# A Nanobody Against Dinitrogenase Iron-Molybdenum Cofactor, Mutation by Mutation

The target is the dinitrogenase iron-molybdenum cofactor protein from Desulfovibrionales.

Target sequence: MMKDERGRQVLVVVQDGQVAPRFDLALEVVMSRDDADSVRTLILAQNSAEKLCHLILESGIDAVICGGIEEEHHQFLAWKKVKITDNVIGPMEWALDRWKAGLLKPGDIFERCVGWTASSHGES

Starting nanobody, with both chains numbered sequentially from their first residue: QVQLQESGGGLVQAGGSLRLSCAASGNTDSIFYMGWYRQAPGKEREFVASILLGDFLEYADSVKGRFTISRDNAKNTVYLQMNSLKPEDTAVYYCAVDPEFNLRNFDEYKYWGQGTQVTVSS

Here is the predicted structure of the unmutated complex.
Amino acid sequence: MMKDERGRQVLVVVQDGQVAPRFDLALEVVMSRDDADSVRTLILAQNSAEKLCHLILESGIDAVICGGIEEEHHQFLAWKKVKITDNVIGPMEWALDRWKAGLLKPGDIFERCVGWTASSHGES
Amino acid sequence: QVQLQESGGGLVQAGGSLRLSCAASGNTDSIFYMGWYRQAPGKEREFVASILLGDFLEYADSVKGRFTISRDNAKNTVYLQMNSLKPEDTAVYYCAVDPEFNLRNFDEYKYWGQGTQVTVSS
Repeated sequence: MMKDERGRQVLVVVQDGQVAPRFDLALEVVMSRDDADSVRTLILAQNSAEKLCHLILESGIDAVICGGIEEEHHQFLAWKKVKITDNVIGPMEWALDRWKAGLLKPGDIFERCVGWTASSHGES
Repeated sequence: QVQLQESGGGLVQAGGSLRLSCAASGNTDSIFYMGWYRQAPGKEREFVASILLGDFLEYADSVKGRFTISRDNAKNTVYLQMNSLKPEDTAVYYCAVDPEFNLRNFDEYKYWGQGTQVTVSS
């Protein structure tokens, strides 16, 4: 990897434990780093894409994970060199884990395959 | 230089409420972080709540649902509304501010107030 590369900082917009469907309506964000297990959870009192963008830039966030995001905000953050992984559907922890592994892509959807669940626990 | 003045502490019975205030003055051009910490006798200082950029809130698990942090955007004043107080909330409450936010640690903020005593009797 390139020399002097620090851990990358990521922000996930969150609703009810899931990646939030809309960036501009999210009231919860989770911030983390790819070189740490710790997370910080912040609550926005009123939804605002402008305030979210301001937080992202002032906090030095390198990447954003979200569901839908309006084109003007996508373009603005990309112009500021923030990488956006949008149209993600699934649990926040799943998305974050995939991002840390370098596997998360725009449009990724969390799925439980029937075959994957064939060994399901909890036959009561 | 930034000066901080806490107020609103006092003695209250368990189940009661108090509202703390922290007014920031001086060179307040770029305050990113305003927060509350507390320290009980014989214990380490611990995080209580914070507000970032005036809008993003964070709470310690021990106070979630009971305490509310807010800011008067015009006055660089942060408030801590403390409801359903318990004897274990007894501590000196300190205001802290910083122009920066650091994901790795909370150990050292640039400016701290002198503290205000909160005592919750059982």

Every structure here, and every rise, fall or tie in binding, was estimated by computer and not measured in a laboratory.

## L57K

The first candidate replaced L57, in the nanobody's CDR2 loop, with lysine. Computed binding went down sharply, so the starting design remained the best design so far. L57 formed a backbone-to-backbone hydrogen bond with the target's I43, and K57 kept it. The binder's E58 even gained contact with the target's R40. Since the backbone bond survived, the penalty probably came from exchanging a greasy side chain for a charged one, although the contacts do not show directly what the lysine disturbed.

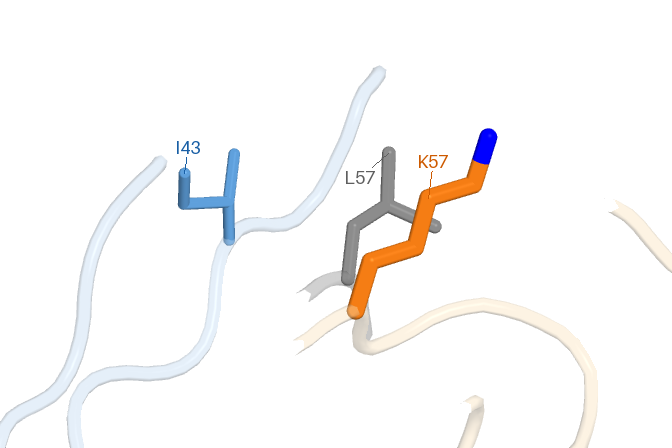
L57K beside target residue I43, with the old side chain in gray, the new one in orange and the target in blue. Dashes in these pictures mark polar contacts in a single prediction; only those that persist from model to model count as bonds in the text.

## F56V

The next candidate changed F56, also in CDR2, to valine. It was predicted to bind much more weakly and was not kept. In the best design so far, F56 was surrounded by the target's L42, L44, K51, L52 and L55, a largely greasy set of neighbors. The model could not place V56 reliably, so its contacts cannot be compared. A likely reason for the fall is size: valine is greasy too, but much smaller than phenylalanine, and would fill less of that space.

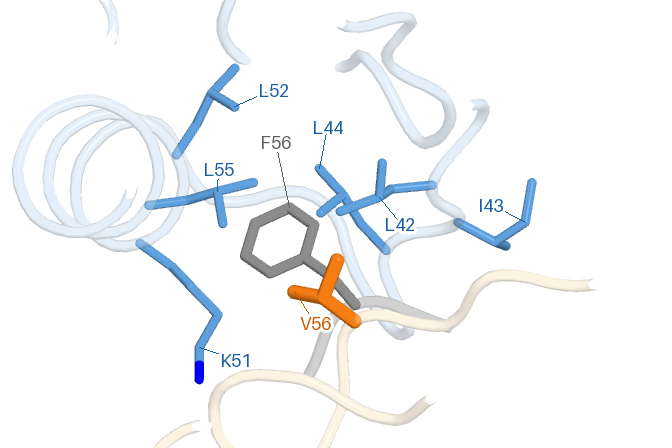
F56V with target residues L42, I43, L44, K51, L52 and L55.

## E58D

Here the binder's E58, at the far end of the same CDR2 stretch, became aspartate. The candidate ranked far lower, and E58 stayed. That glutamate formed a salt bridge with the target's R40 and also touched the target's L42. No trustworthy position emerged for D58. Both side chains are negatively charged, so charge alone cannot account for the drop. Aspartate is shorter, and it may not have reached R40 as well.

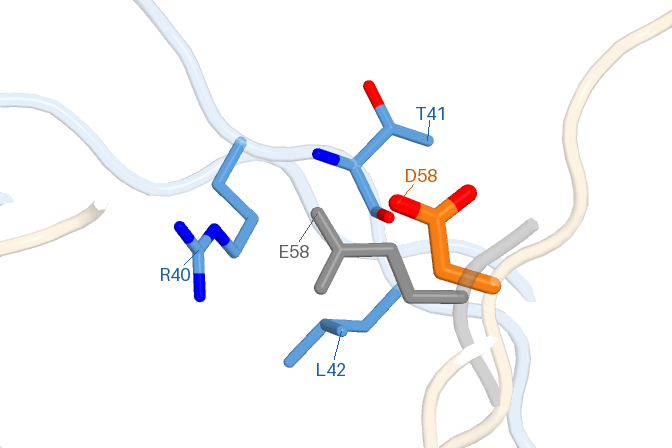
E58D with target residues R40, T41 and L42.

## F56A

This candidate returned to F56 and cut it back to alanine. The modelled interface deteriorated badly, and the mutation was dropped. The phenylalanine's contacts were those already described: the target's L42, L44, K51, L52 and L55. The placement of A56 was too uncertain to interpret. Alanine has only a tiny side chain, so the inference from valine applies here as well: this part of the target seems to need more bulk than a small residue offers.

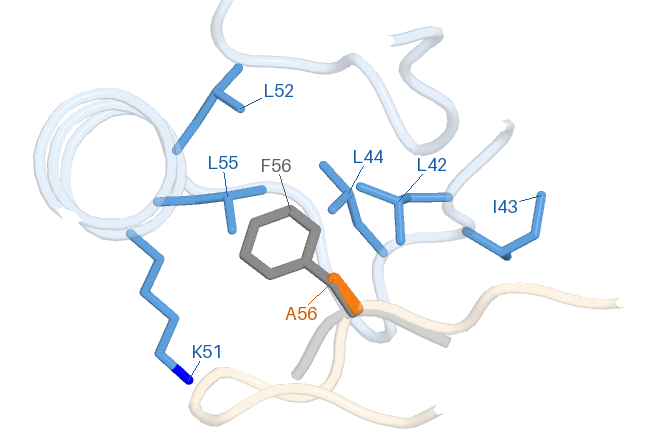
F56A with target residues L42, I43, L44, K51, L52 and L55.

## F101L

Attention moved to CDR3, where F101 became leucine. Computed binding was essentially unchanged, and the best design so far stayed as it was. F101 had rested against the target's R40, whereas L101 touched the target's S59 instead. Around it, the binder's E58 gained contact with R40, and the binder's L103 gained contact with S59. One greasy side chain had replaced another, and the new contacts may have made up for the one lost.

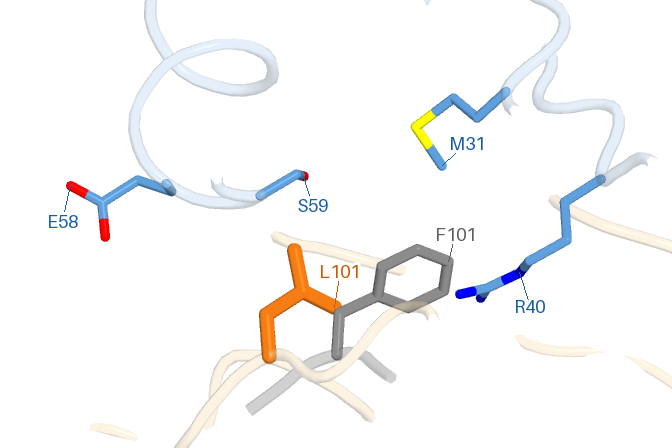
F101L with target residues M31, R40, E58 and S59.

## F106R

Further along CDR3, F106 was replaced by arginine. The candidate ranked higher and became the best design so far, so R106 was carried forward. F106 had no steady contact with the target. R106 lay against the target's R40, which is a surprising neighbor because both carry positive charge and should repel each other. The new contact may have helped, but it came with an obvious cost, and the contacts do not fully explain the gain.

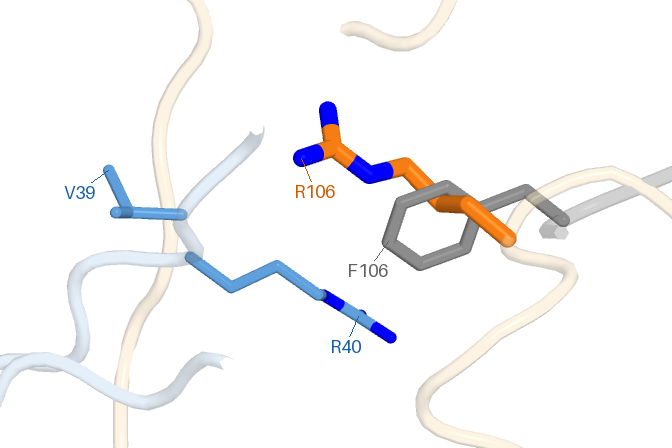
F106R with target residues V39 and R40.

## F56Y and L57V

Two neighboring CDR2 mutations came together in this candidate: F56Y and L57V. It was predicted to bind far more weakly, and neither was kept. F56 had been sitting among the target's leucines and K51, while L57 held its backbone hydrogen bond to the target's I43. Neither new residue could be placed with confidence. Tyrosine keeps the aromatic ring but adds a polar hydroxyl, which may suit greasy surroundings poorly. Even so, the pair cannot show which mutation did the damage.

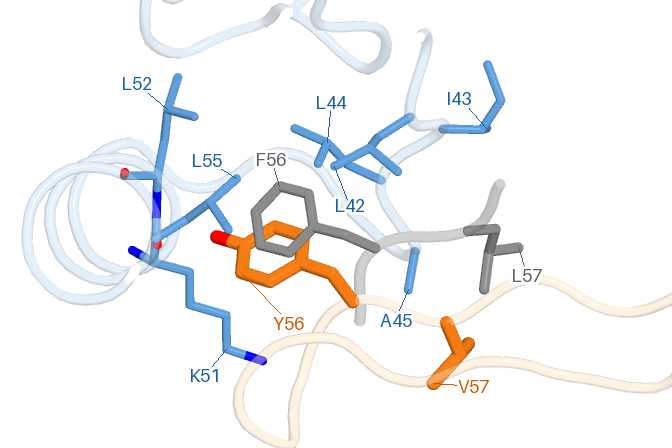
F56Y and L57V with target residues L42, I43, L44, A45, K51, L52 and L55.

## D55Y and F56I

This candidate joined D55Y to F56I, again in CDR2. Computed binding fell steeply, and the best design so far was unchanged. D55 had formed a salt bridge with the target's K51. Y55 still touched K51 and gained a backbone-to-backbone hydrogen bond with the target's A45, but it had no negative charge to offer. I56 kept only the target's L42 and L55 from the phenylalanine's five partners.

The whole binder also shifted. The binder's F32 lost the target's E58, its L52 lost the target's L42, and its L53 lost the target's L55. In exchange, the binder's L57 touched I43, its F101 touched the target's E58, and the backbone of its L103 formed a hydrogen bond to R40. Losing the charge pair and much of the F56 contact may both have contributed, but the two effects cannot be separated.

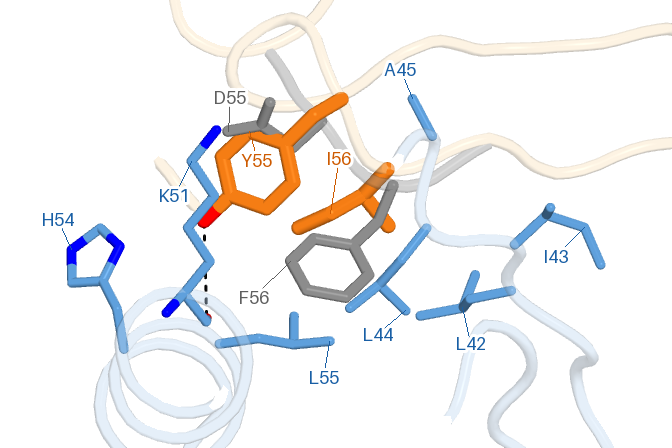
D55Y and F56I with target residues L42, I43, L44, A45, K51, H54 and L55.

## F56Q and Y59H

F56Q was paired with Y59H, at a CDR2 position that had no steady contact with the target. The modelled interface became much worse, and both mutations were set aside. Neither Q56 nor H59 received a dependable position. Glutamine is polar and lacks an aromatic ring, so it would be a poor match for the leucines around F56. That is a plausible reason, though Y59H may have played a part.

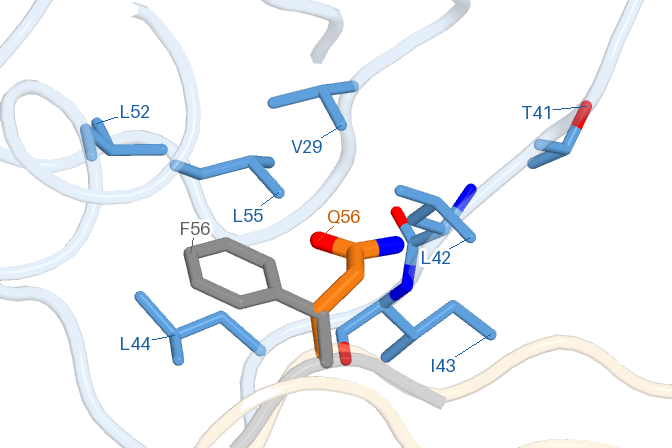
F56Q laid onto the earlier design's pose, with target residues V29, T41, L42, I43, L44, L52 and L55.

## F56Y and L57F

F56Y appeared again, this time with L57F. The candidate ranked far below the best design so far, which stayed in place. As before, F56 gave up its place among the target's leucines and K51, L57 gave up its backbone bond to I43, and the model was unsure where the replacements belonged. The tyrosine's added hydroxyl remains a possible cause. Because F56Y was never tried alone, its own effect is still unknown.

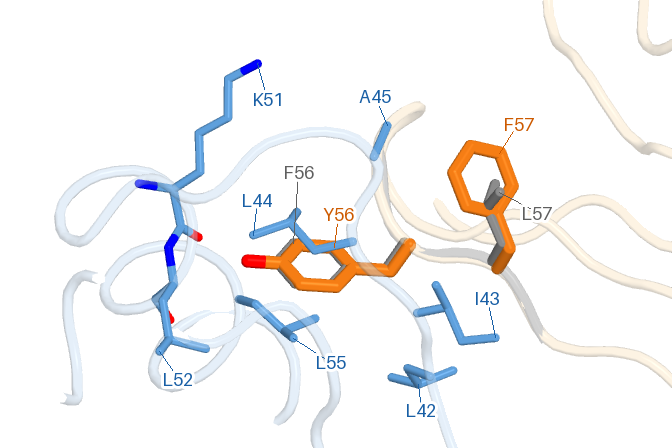
F56Y and L57F with target residues L42, I43, L44, A45, K51, L52 and L55.

## L52R

In this candidate the binder's L52, near the start of CDR2, became arginine. It was predicted to bind much more weakly, and the leucine was retained. L52 had rested against the target's L42, one greasy side chain on another. The position of R52 was not resolved with any certainty. A long, positively charged side chain is probably a poor partner for L42, and the target's positively charged R40 lies close by in the sequence.

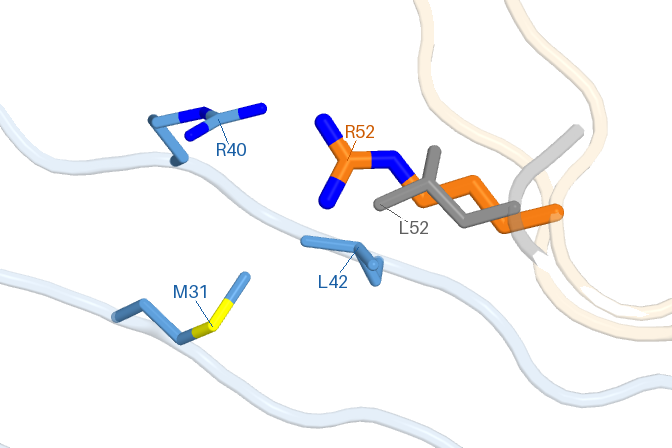
L52R with target residues M31, R40 and L42.

## F32R

F32, in CDR1, was changed to arginine. Computed binding stayed about level, and the mutation was not carried forward. F32 had touched the target's E58, and R32 formed a salt bridge with that same residue. Meanwhile the binder's L52 moved its contact from the target's L42 to the target's L55. The opposite charges suit each other, but that benefit may have been offset by the change at L52.

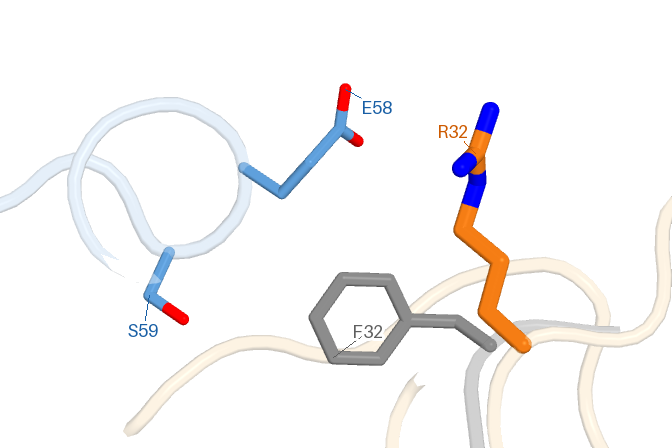
F32R with target residues E58 and S59.

## L52I and Y109K

One candidate combined L52I in CDR2 with Y109K in CDR3. Its modelled interface improved, and both mutations entered the new best design so far. I52 kept the contact with the target's L42, as expected from a greasy side chain of similar size. Y109 had only brushed the target's R40, and K109 had no steady contact at all. The contacts therefore hardly changed, and they reveal neither the source of the gain nor which mutation produced it.

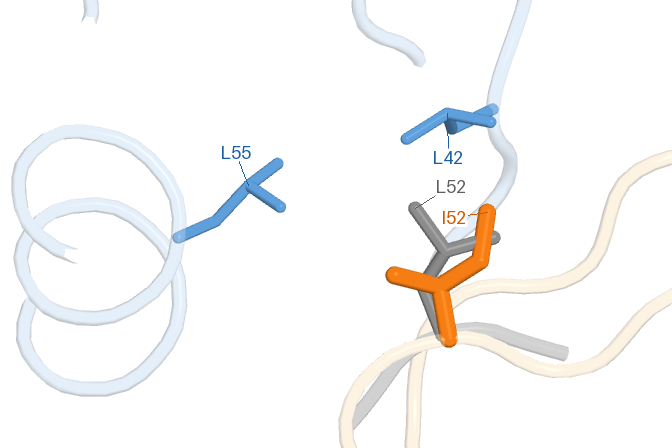
L52I with target residues L42 and L55.

## D55E

D55, in CDR2, was lengthened to glutamate. The candidate scored neither clearly higher nor clearly lower in the predictions, and D55 was kept. Both versions touched the target's K51 and formed a salt bridge with it. This fits simple charge chemistry: either acid can pair with a lysine, and the extra length seems to have mattered little here.

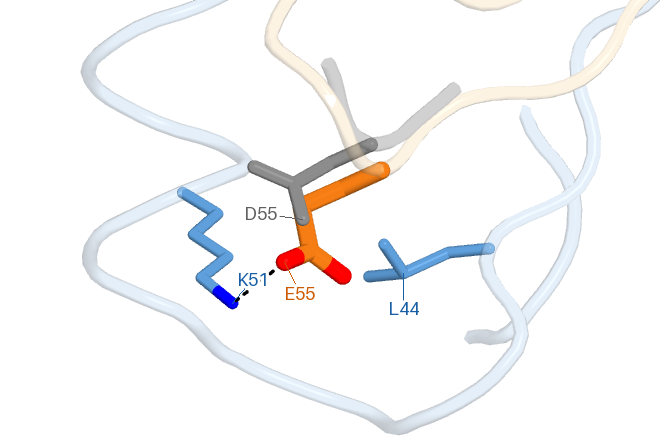
D55E with target residues L44 and K51.

## L103F

In CDR3, L103 was replaced by phenylalanine. Computed binding went up, and F103 joined the best design so far. By this stage L103 touched the target's Q9, M31 and R40. F103 gave up Q9 but reached M31, S32, R33, V39 and R40, and its backbone formed a hydrogen bond to R40. The binder's R104 also gained a salt bridge with the target's D4. The larger aromatic side chain probably helped by covering more of the target's surface.

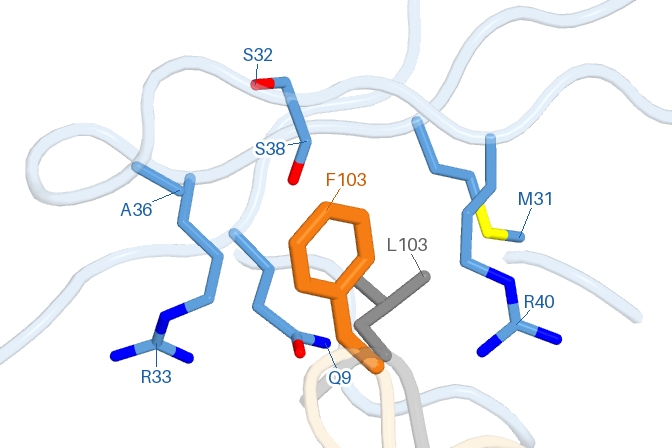
L103F with target residues Q9, M31, S32, R33, A36, S38 and R40.

## F32P and L57M

This candidate carried F32P in CDR1 and L57M in CDR2. It ranked about even with the best design so far, and neither mutation was adopted. F32 had touched the target's E58 and S59, while P32 had no steady contact. M57 preserved the backbone hydrogen bond to the target's I43 and added side-chain contact with it. Elsewhere, the binder's F103 lost V39 and its R104 lost the salt bridge with D4. Gains and losses may have balanced, but the separate effects are hidden.

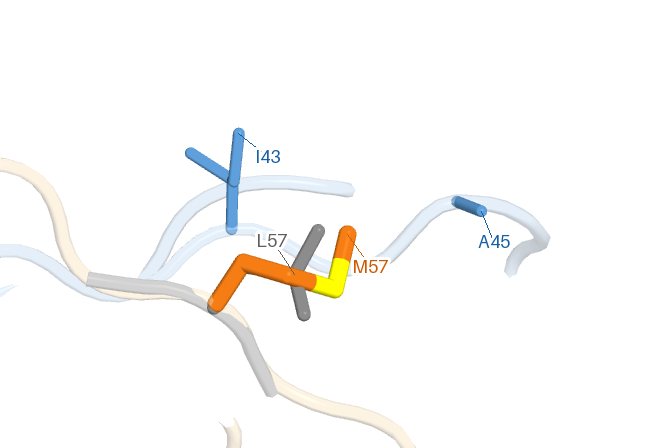
L57M with target residues I43 and A45.

## Y33A and P99F

Y33A in CDR1 was combined with P99F in CDR3. The candidate was predicted to bind more tightly, and both mutations were carried into the best design so far. Y33 had grazed the target's R40, A33 did not touch the target steadily, and position 99 had no steady contact before or after. The binder's F103 gained A36 but lost M31 and V39, and R104 lost its salt bridge with D4. These contacts do not explain the improvement, and neither mutation can be credited alone.

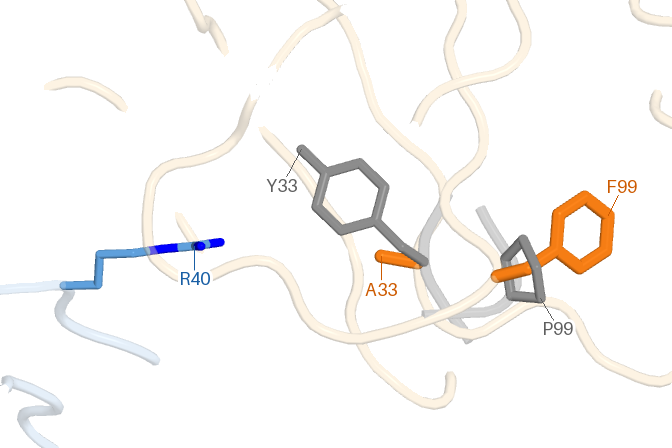
Y33A and P99F with target residue R40.

## The Overall Best Design

That last candidate was the best overall, and it ranked far above the starting design in the predictions. It carried Y33A, L52I, P99F, L103F, F106R and Y109K.

Final nanobody: QVQLQESGGGLVQAGGSLRLSCAASGNTDSIFAMGWYRQAPGKEREFVASIILGDFLEYADSVKGRFTISRDNAKNTVYLQMNSLKPEDTAVYYCAVDFEFNFRNRDEKKYWGQGTQVTVSS

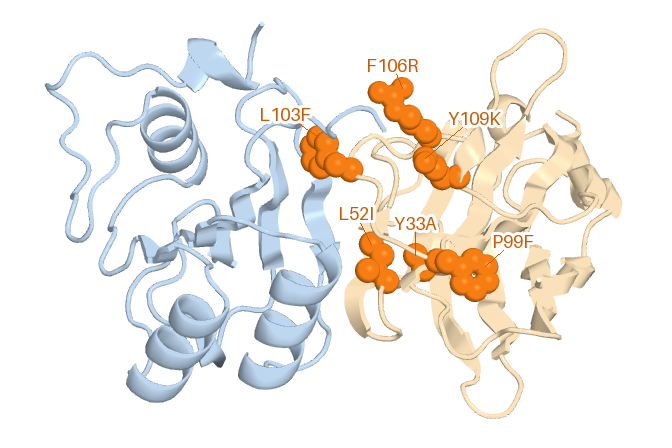
The final complex, with the target in pale blue, the binder in pale orange and the side chains that differ from the start as orange spheres.

## What This Target Wants from a Binder

The predictions favor a CDR2 loop that combines greasy and acidic side chains. Position 56 is the clearest case. They favor phenylalanine there, among the target's L42, L44, K51, L52 and L55. Valine and alanine each brought a large predicted loss on their own, while tyrosine, isoleucine and glutamine did so only alongside other mutations. Position 52 favors a greasy residue against the target's L42: isoleucine was accepted together with Y109K, and arginine fared badly.

At position 57, lysine is best avoided even though it keeps the backbone bond to I43. Methionine was tolerated alongside F32P, while the verdict on valine and phenylalanine is clouded by F56Y.

The acids have distinct roles. Position 58 favors glutamate, which pairs with the target's R40, and the shorter aspartate is predicted to be much weaker. Position 55 accepts either aspartate or glutamate opposite K51.

In CDR3, the predictions favor phenylalanine over leucine at 103 and arginine over phenylalanine at 106, though the reason for the second remains unclear. Position 101 accepts phenylalanine or leucine. In CDR1, position 32 looks permissive: arginine held level alone, and proline did so alongside L57M. The gains that came with Y33A, P99F and Y109K belong to pairs, so those mutations are best treated as promising but unexplained.